Substitutions in a minibinder against a DUF2147 domain-containing protein

A leucine followed by two glycines, in a loop between strands, was the most distinctive feature of the site on this DUF2147 domain-containing protein from Sphingomonadaceae. All structures and outcomes reported here came from computation, and no affinity was measured.

Target sequence: MNRKLLTKTMAVMLAALALSPAASQAQSVNTDGDHNAGQVMGTWINPRGTVKVQTGDCGTNLCGRVVWAAPAAEADARGSGVGQLIGTELLRDYRAAGTGHYQGTVYVPDMGRTFYSTIDQRDPNDIRISGCILGGLLCKSQDWHRV

Starting binder, 63 residues: DEHERLYRLRAQMSEEQLERVLRRLADALGIEYEELMDGAFPDTEEARAALREVLAEEQEAAQ

Modelled complex:
């Protein structure tokens, strides 16, 4: 077993083992006042505090792009052949699939692959992003917090 | 849509059923169960077909 392989899998699929509780976050009361897309829009930080993703509209679908990453996360991405982590579209083509529930794909730089993914809005400042293998049968989740 | 069905199907499966499916899938793909659990699932049509076959067998056994 290789530590690198284990680390990559956990970072992608389920770095959510230890969830960052940093729950109290500045909330944008600038609600868009719109449909569900308004609450899922924002800038979100992962549980480890190493990556920030900004969600937005990409046509009729939701997407998310890295807007900040800690130096270690950038180094890991370069070691996996990504080149530049900031600017990378991690969350791709999500569409609404129920109240506060979205489905799409997540790009995982360490593996160079995309996976089926869901986003669940837990409250205005917390979303749960799941990445799945086996078509959606085996999923791992991370709780991201609004910043 | 098929991904969402499998996502919901997972919620209906017991841990024992899931482990059984995963072990049979690993056998069908010729990889170790631990490698599959670490995300070493190949993104090939053969792997997807194997998954469909194993799931069909599991559902047939469960009725």
């Amino acid at each position: 077993m290789n530590r690198k392989l284990l680390t990559k899998t956990m970072a992608v699929m389920l770095a959510a083992l230890a969830l960052s509780p940093a729950a109290s976050q500045a909330q944008s009361v600038n609600t868009d006042g719109d449909h569900n897309a308004g609450q899922v829009m924002g800038t979100w930080i992962n549980p480890r505090g190493t990556v920030k993703v900004q969600t937005g509209d990409c046509g009729t679908n939701l997407c998310g792009r890295v807007v900040w990453a800690a130096p270690a996360a950038e180094a890991d991405a370069r070691g996996s052949g990504v080149g530049q982590l900031i600017g990378t579209e991690l969350l791709r083509d999500y569409r609404a699939a129920g109240t506060g529930h979205y489905q799409g794909t997540v790009y995982v730089p360490d593996m160079g692959r995309t996976f089926y993914s869901t986003i669940d809005q837990r409250d205005p400042n917390d979303i749960r992003i799941s990445g799945c293998i086996l078509g959606g049968l085996l999923c791992k989740s991370q709780d991201w917090h609004r910043v | 849509d098929e991904h969402e069905r499998l996502y919901r199907l997972r919620a209906q499966m017991s841990e024992e059923q899931l482990e059984r499916v995963l072990r049979r899938l690993a056998d069908a793909l010729g990889i170790e169960y631990e490698e599959l659990m670490d995300g070493a699932f190949p993104d090939t049509e053969e792997a997807r077909a194997a998954l469909r076959e194993v799931l069909a067998e599991e559902q047939e056994a469960a009725q």

That leucine, target L134, initially lay against binder L25, F41 and L51, while the binder's first helix contacted target Y116, T118, G135 and L137. Each candidate was built from and compared with the incumbent, the best design up to that point. Substitutions always refer to the binder.

(1) Taken on its own, R10V appeared to disfavor predicted binding. R10, in helix 1, had rested against target L137, and the variant could not be placed reliably. Arginine's long aliphatic stem can cover a leucine, whereas valine may have been too short. The starting design remained the incumbent.

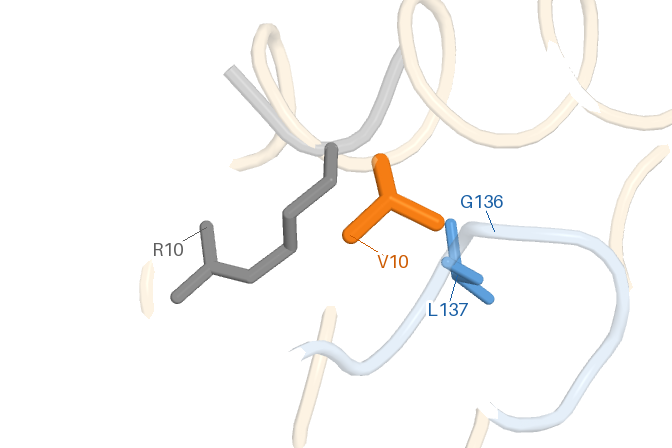
R10V overlaid on the earlier pose near target G136 and L137, with the old side chain gray, the new one orange and target residues blue. In every panel, a dashed line is a polar contact in that particular model; the text counts only contacts that most of the models share.

(2) The model indicated that L22A left the interface about as strong as before. In helix 2, the leucine had only grazed target L134, and the alanine grazed target L138, so little packing seemed to be at stake. The substitution was not retained.

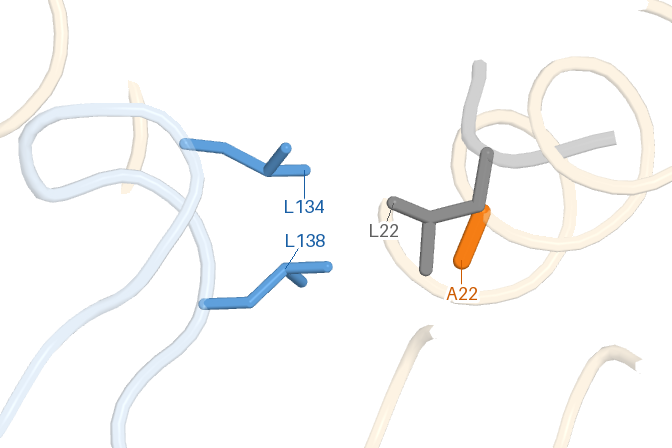
L22A with target L134 and L138.

(3) Put simply, L9Y+L22R+F41V was predicted to make the binder stick less tightly, and it was discarded. L9 had no stable target contact, L22 was marginal, and the loop residue F41 had covered target L134. No dependable pose emerged. Shrinking F41 or adding charge near the target's leucines could have been responsible, but the effects were not separated.

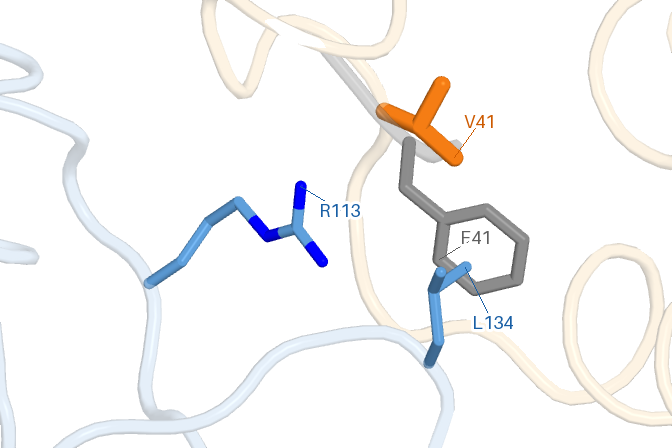
F41V overlaid on the earlier pose, with target R113 and L134.

(4) E4V alone appeared to disfavor binding in the model and was rejected. E4, in helix 1, had only brushed target Q103, and the variant's placement was uncertain. So light a contact did not explain the loss.

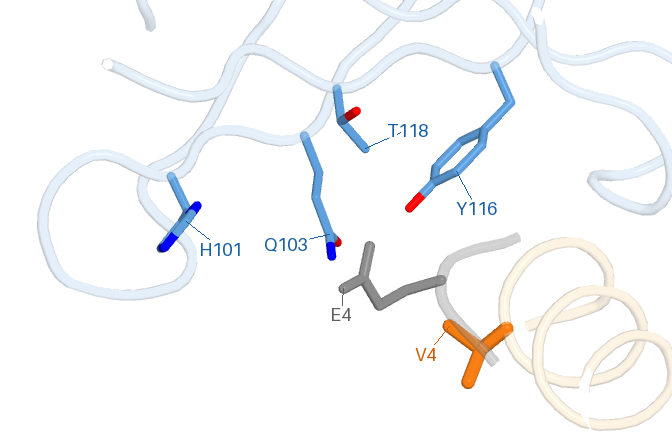
E4V with target H101, Q103, Y116 and T118.

(5) According to the model, E4G weakened the interface, and it was dropped. Again the light touch on target Q103 gave way to an unreliable pose. Glycine and valine both lack glutamate's carboxylate and favor helices less, so either property may have mattered.

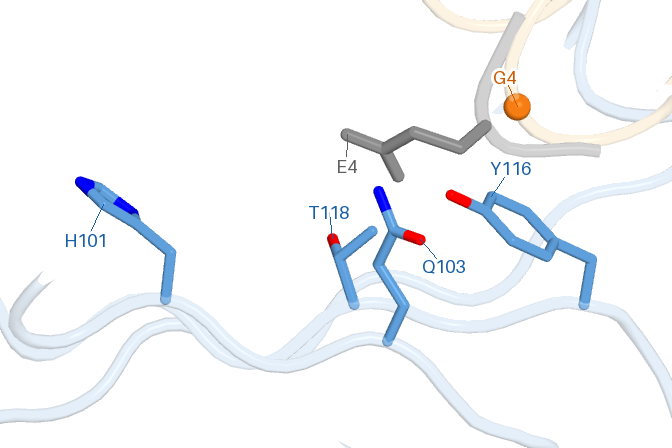
E4G with target H101, Q103, Y116 and T118.

(6) L51K was expected to make the binder stick less tightly and was not kept. L51, in helix 4, had lain against both L134 and L137 of the target, and the lysine variant had no convincing pose. A charged amine was probably a poor partner for these nonpolar side chains.

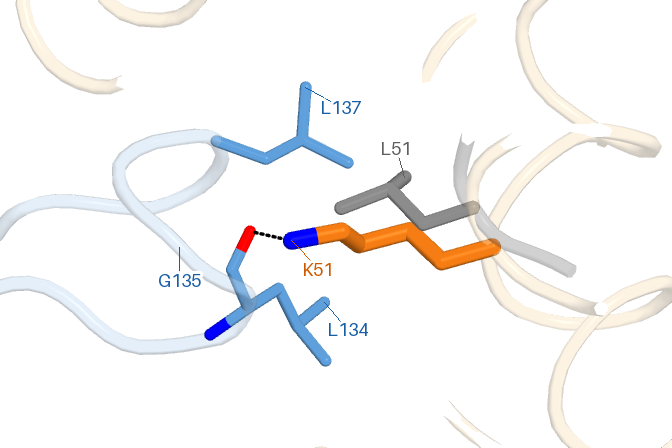
L51K with target L134, G135 and L137.

(7) Taken together, L6T+L25I+D43K appeared to disfavor predicted binding and were discarded. L6 had contacted target G135, L25 had contacted target L134, and the loop residue D43 had skimmed target R113. The variant could not be positioned with confidence. Two β-branched residues in helices and a positive charge near an arginine were all plausible causes.

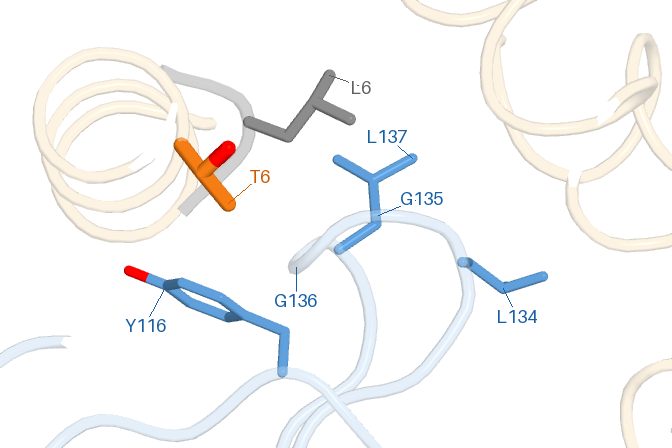
L6T with target Y116 and the L134–L137 segment.

(8) The model indicated that H3N strengthened the interface, and this candidate became the incumbent. Like the histidine, N3 in helix 1 lay against target Y116 and G135. The differences arose elsewhere: binder Y7 gained packing with target H101 and a hydrogen bond to target D120, while binder L6 and L51 lost contact with target G135 and L134, respectively. The smaller side chain may have let the helix settle better against the strands.

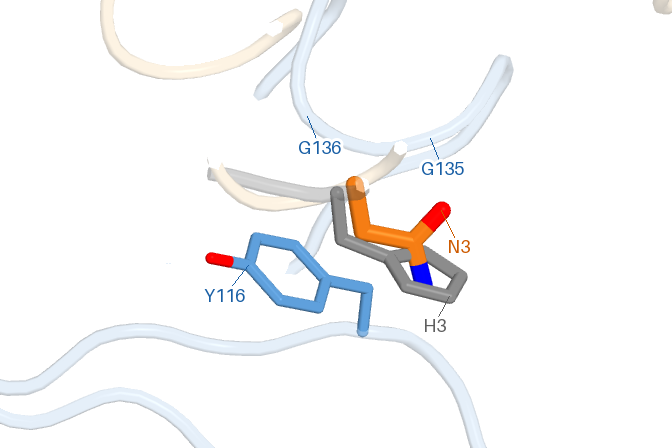
H3N with target Y116, G135 and G136.

(9) With A40F, the binder was predicted to stick about as tightly as before, so the incumbent stood. The loop alanine had lightly touched the target's own L6, whereas the phenylalanine leaned on target M111. This added nonpolar contact brought no evident benefit.

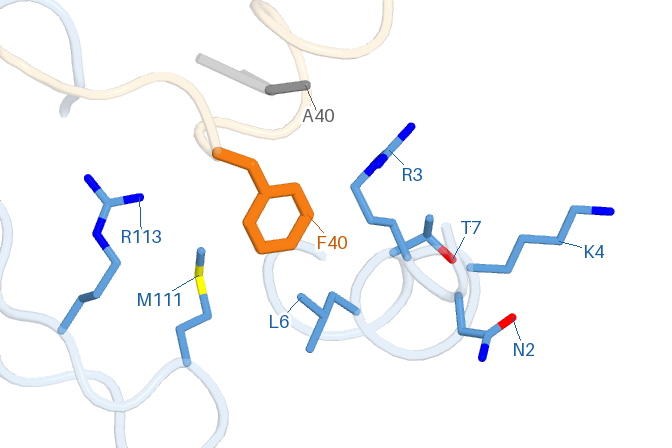
A40F with target M111, R113 and N-terminal residues including R3 and L6.

(10) As a set, E4R+E35R+A40V appeared to disfavor modelled binding and was rejected. E4 had brushed target A97, Q103 and Y116, and E35, in helix 3, had brushed target R3. Neither arginine found a stable partner, and V40 only grazed target R113. The pose shifted, binder L6 moved from target G136 to G135, and binder Y7 lost its contact with target H101 and its bond to D120. Undoing those Y7 interactions probably contributed, though no single substitution could be blamed.

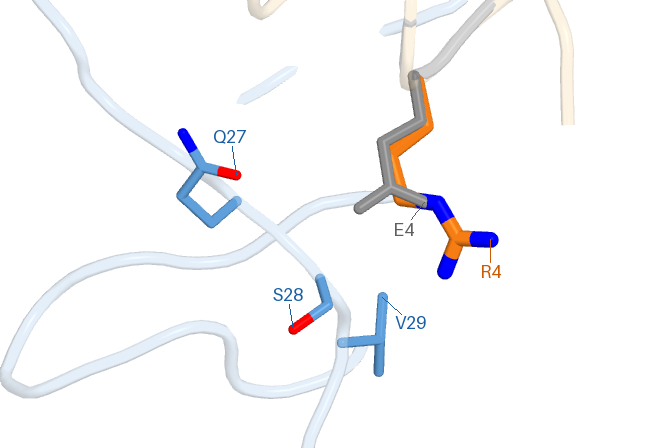
E4R with target Q27, S28 and V29, the old binder overlaid on the new pose.

(11) In the model, E4L+Y7F+L18F weakened the interface, and the set was dropped. L4 sat more closely against target Q103, and F18, in helix 2, added target L138 to its existing contact with L137. F7 kept target T118 and G136 but lost H101, C139 and the hydrogen bond to D120, which phenylalanine cannot make. Binder L25 also left target L134. The missing hydroxyl was a plausible cause but was not tested alone.

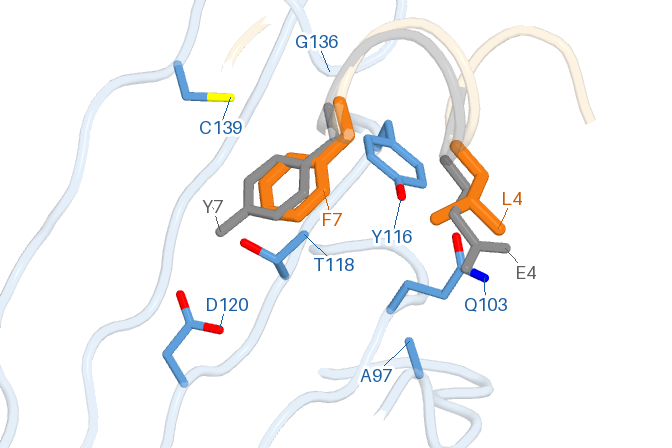
Y7F and E4L with target residues including Q103, T118, D120 and G136.

(12) R8I was predicted to make the binder stick far less tightly and was discarded. From helix 1, R8 had hydrogen-bonded to the backbone of target A97, and the variant had no trustworthy pose. Isoleucine's side chain cannot donate that bond, which suggested that the arginine helped to anchor this incumbent.

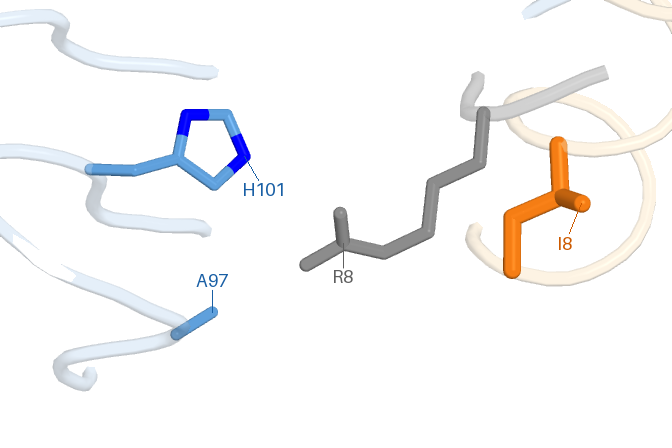
R8I with target A97 and H101.

(13) In combination, N3Q+R10V+F41N appeared to disfavor predicted binding strongly and were rejected. N3 had met target Y116 and G135, R10 had met target L137, and F41 had met target L134. The variant's placement was unresolved. R10V had already scored worse alone, and a longer amide at position 3 or a polar one at 41 may have compounded the loss.

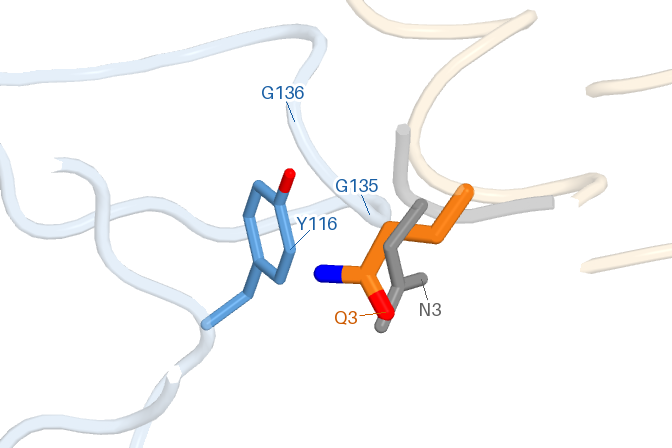
N3Q overlaid on the earlier pose, with target Y116, G135 and G136.

(14) The model indicated that G39Y strengthened the interface, and it joined H3N in the incumbent. The loop glycine had merely grazed target I133. The tyrosine nestled against target F115, G131, C132, I133, L138 and K140, hydrogen-bonded to the backbone of G131, L138 and K140, and bonded to target R113 through its own backbone. As the pose shifted, the backbone of binder M37 bonded to target K140 and binder F41 reached target I133, while binder Y7 left target C139. A ring with a hydroxyl apparently suited this mixture of nonpolar side chains and exposed backbone.

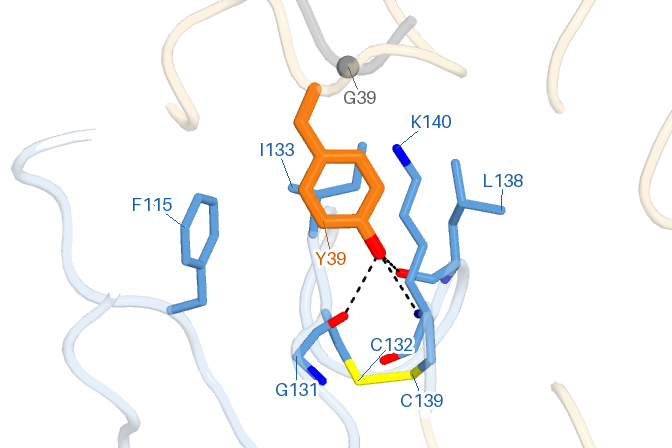
G39Y with target F115, G131–I133 and L138–K140.

(15) L6I was predicted to make the binder stick less tightly and was not retained. The helix 1 contact moved from target G135 to G136 and L137. Binder Y7 gained target Y116 and binder Y39 bonded to the backbone of target C139, but binder L22 lost target L138. These exchanges did not clearly explain the result, although β-branching, shared with the earlier threonine, may have fitted poorly here.

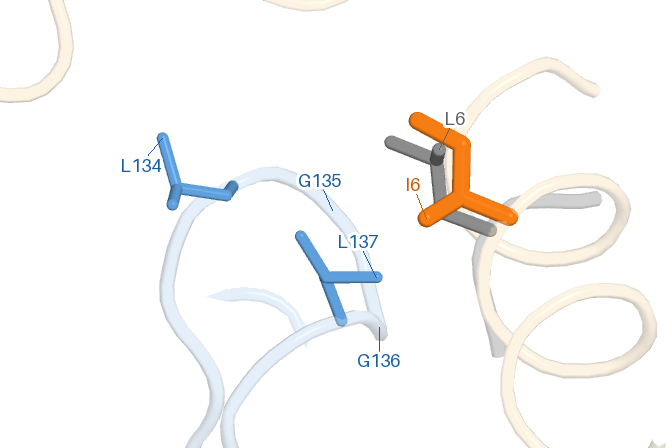
L6I with target L134–L137, the old binder overlaid on the new pose.

(16) Taken together, A11K+F41V+A47L appeared to favor predicted binding, and all three were retained. Position 11 had no stable target contact before or after. V41 kept the backbone hydrogen bond to target R113 but gave up phenylalanine's packing with target I133 and L134. L47, in helix 4, reached target L134, which the alanine had not. The leucine may have taken over from the ring, although individual contributions were not isolated.

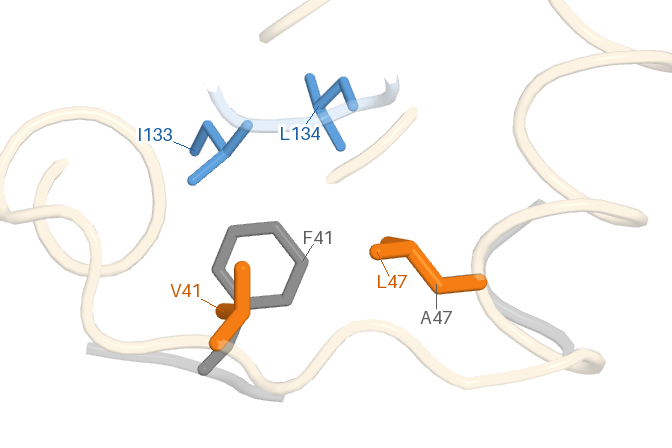
F41V and A47L with target I133 and L134, the old binder overlaid on the new pose.

Candidate 16 was the best design overall. It carried H3N+A11K+G39Y+F41V+A47L and was predicted, with a confidently modelled interface, to bind far better than the starting design.

Final binder: DENERLYRLRKQMSEEQLERVLRRLADALGIEYEELMDYAVPDTEELRAALREVLAEEQEAAQ

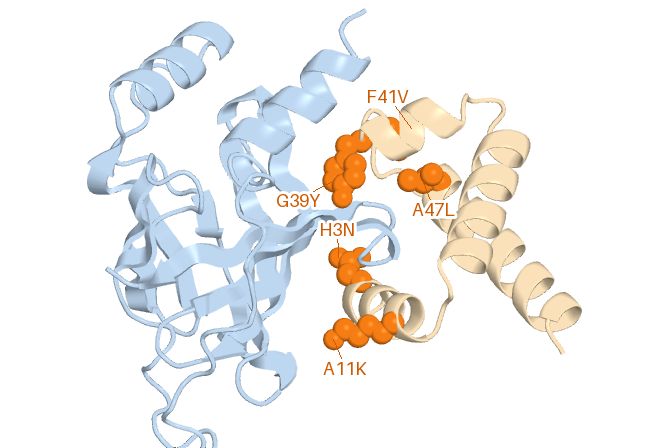
The final complex, with the target pale blue, the binder pale orange and side chains that differ from the start as orange spheres.

Overall, the predictions favored nonpolar cover for the target's leucines. In the final design, binder L25, L47 and L51 surrounded target L134, L18 and R10 met target L137, and L22 and M37 met target L138. They also favored tyrosine at binder position 39, combining ring packing with bonds to the target backbone at G131, L138 and K140.

Along helix 1, the preferred residues were a compact asparagine at position 3 beside target Y116 and G135, leucine at 6 over the target's glycines, and tyrosine at 7 bonding to target D120. Glutamate at 4, which ultimately bonded to target Y116, and arginine at 8 and 10 were also worth preserving. The predictions argued against lysine at 51, valine or glycine at 4, and isoleucine or valine in place of L6, R8 or R10. Removing the ring at 41 was favored only in a combination that supplied other cover for target L134.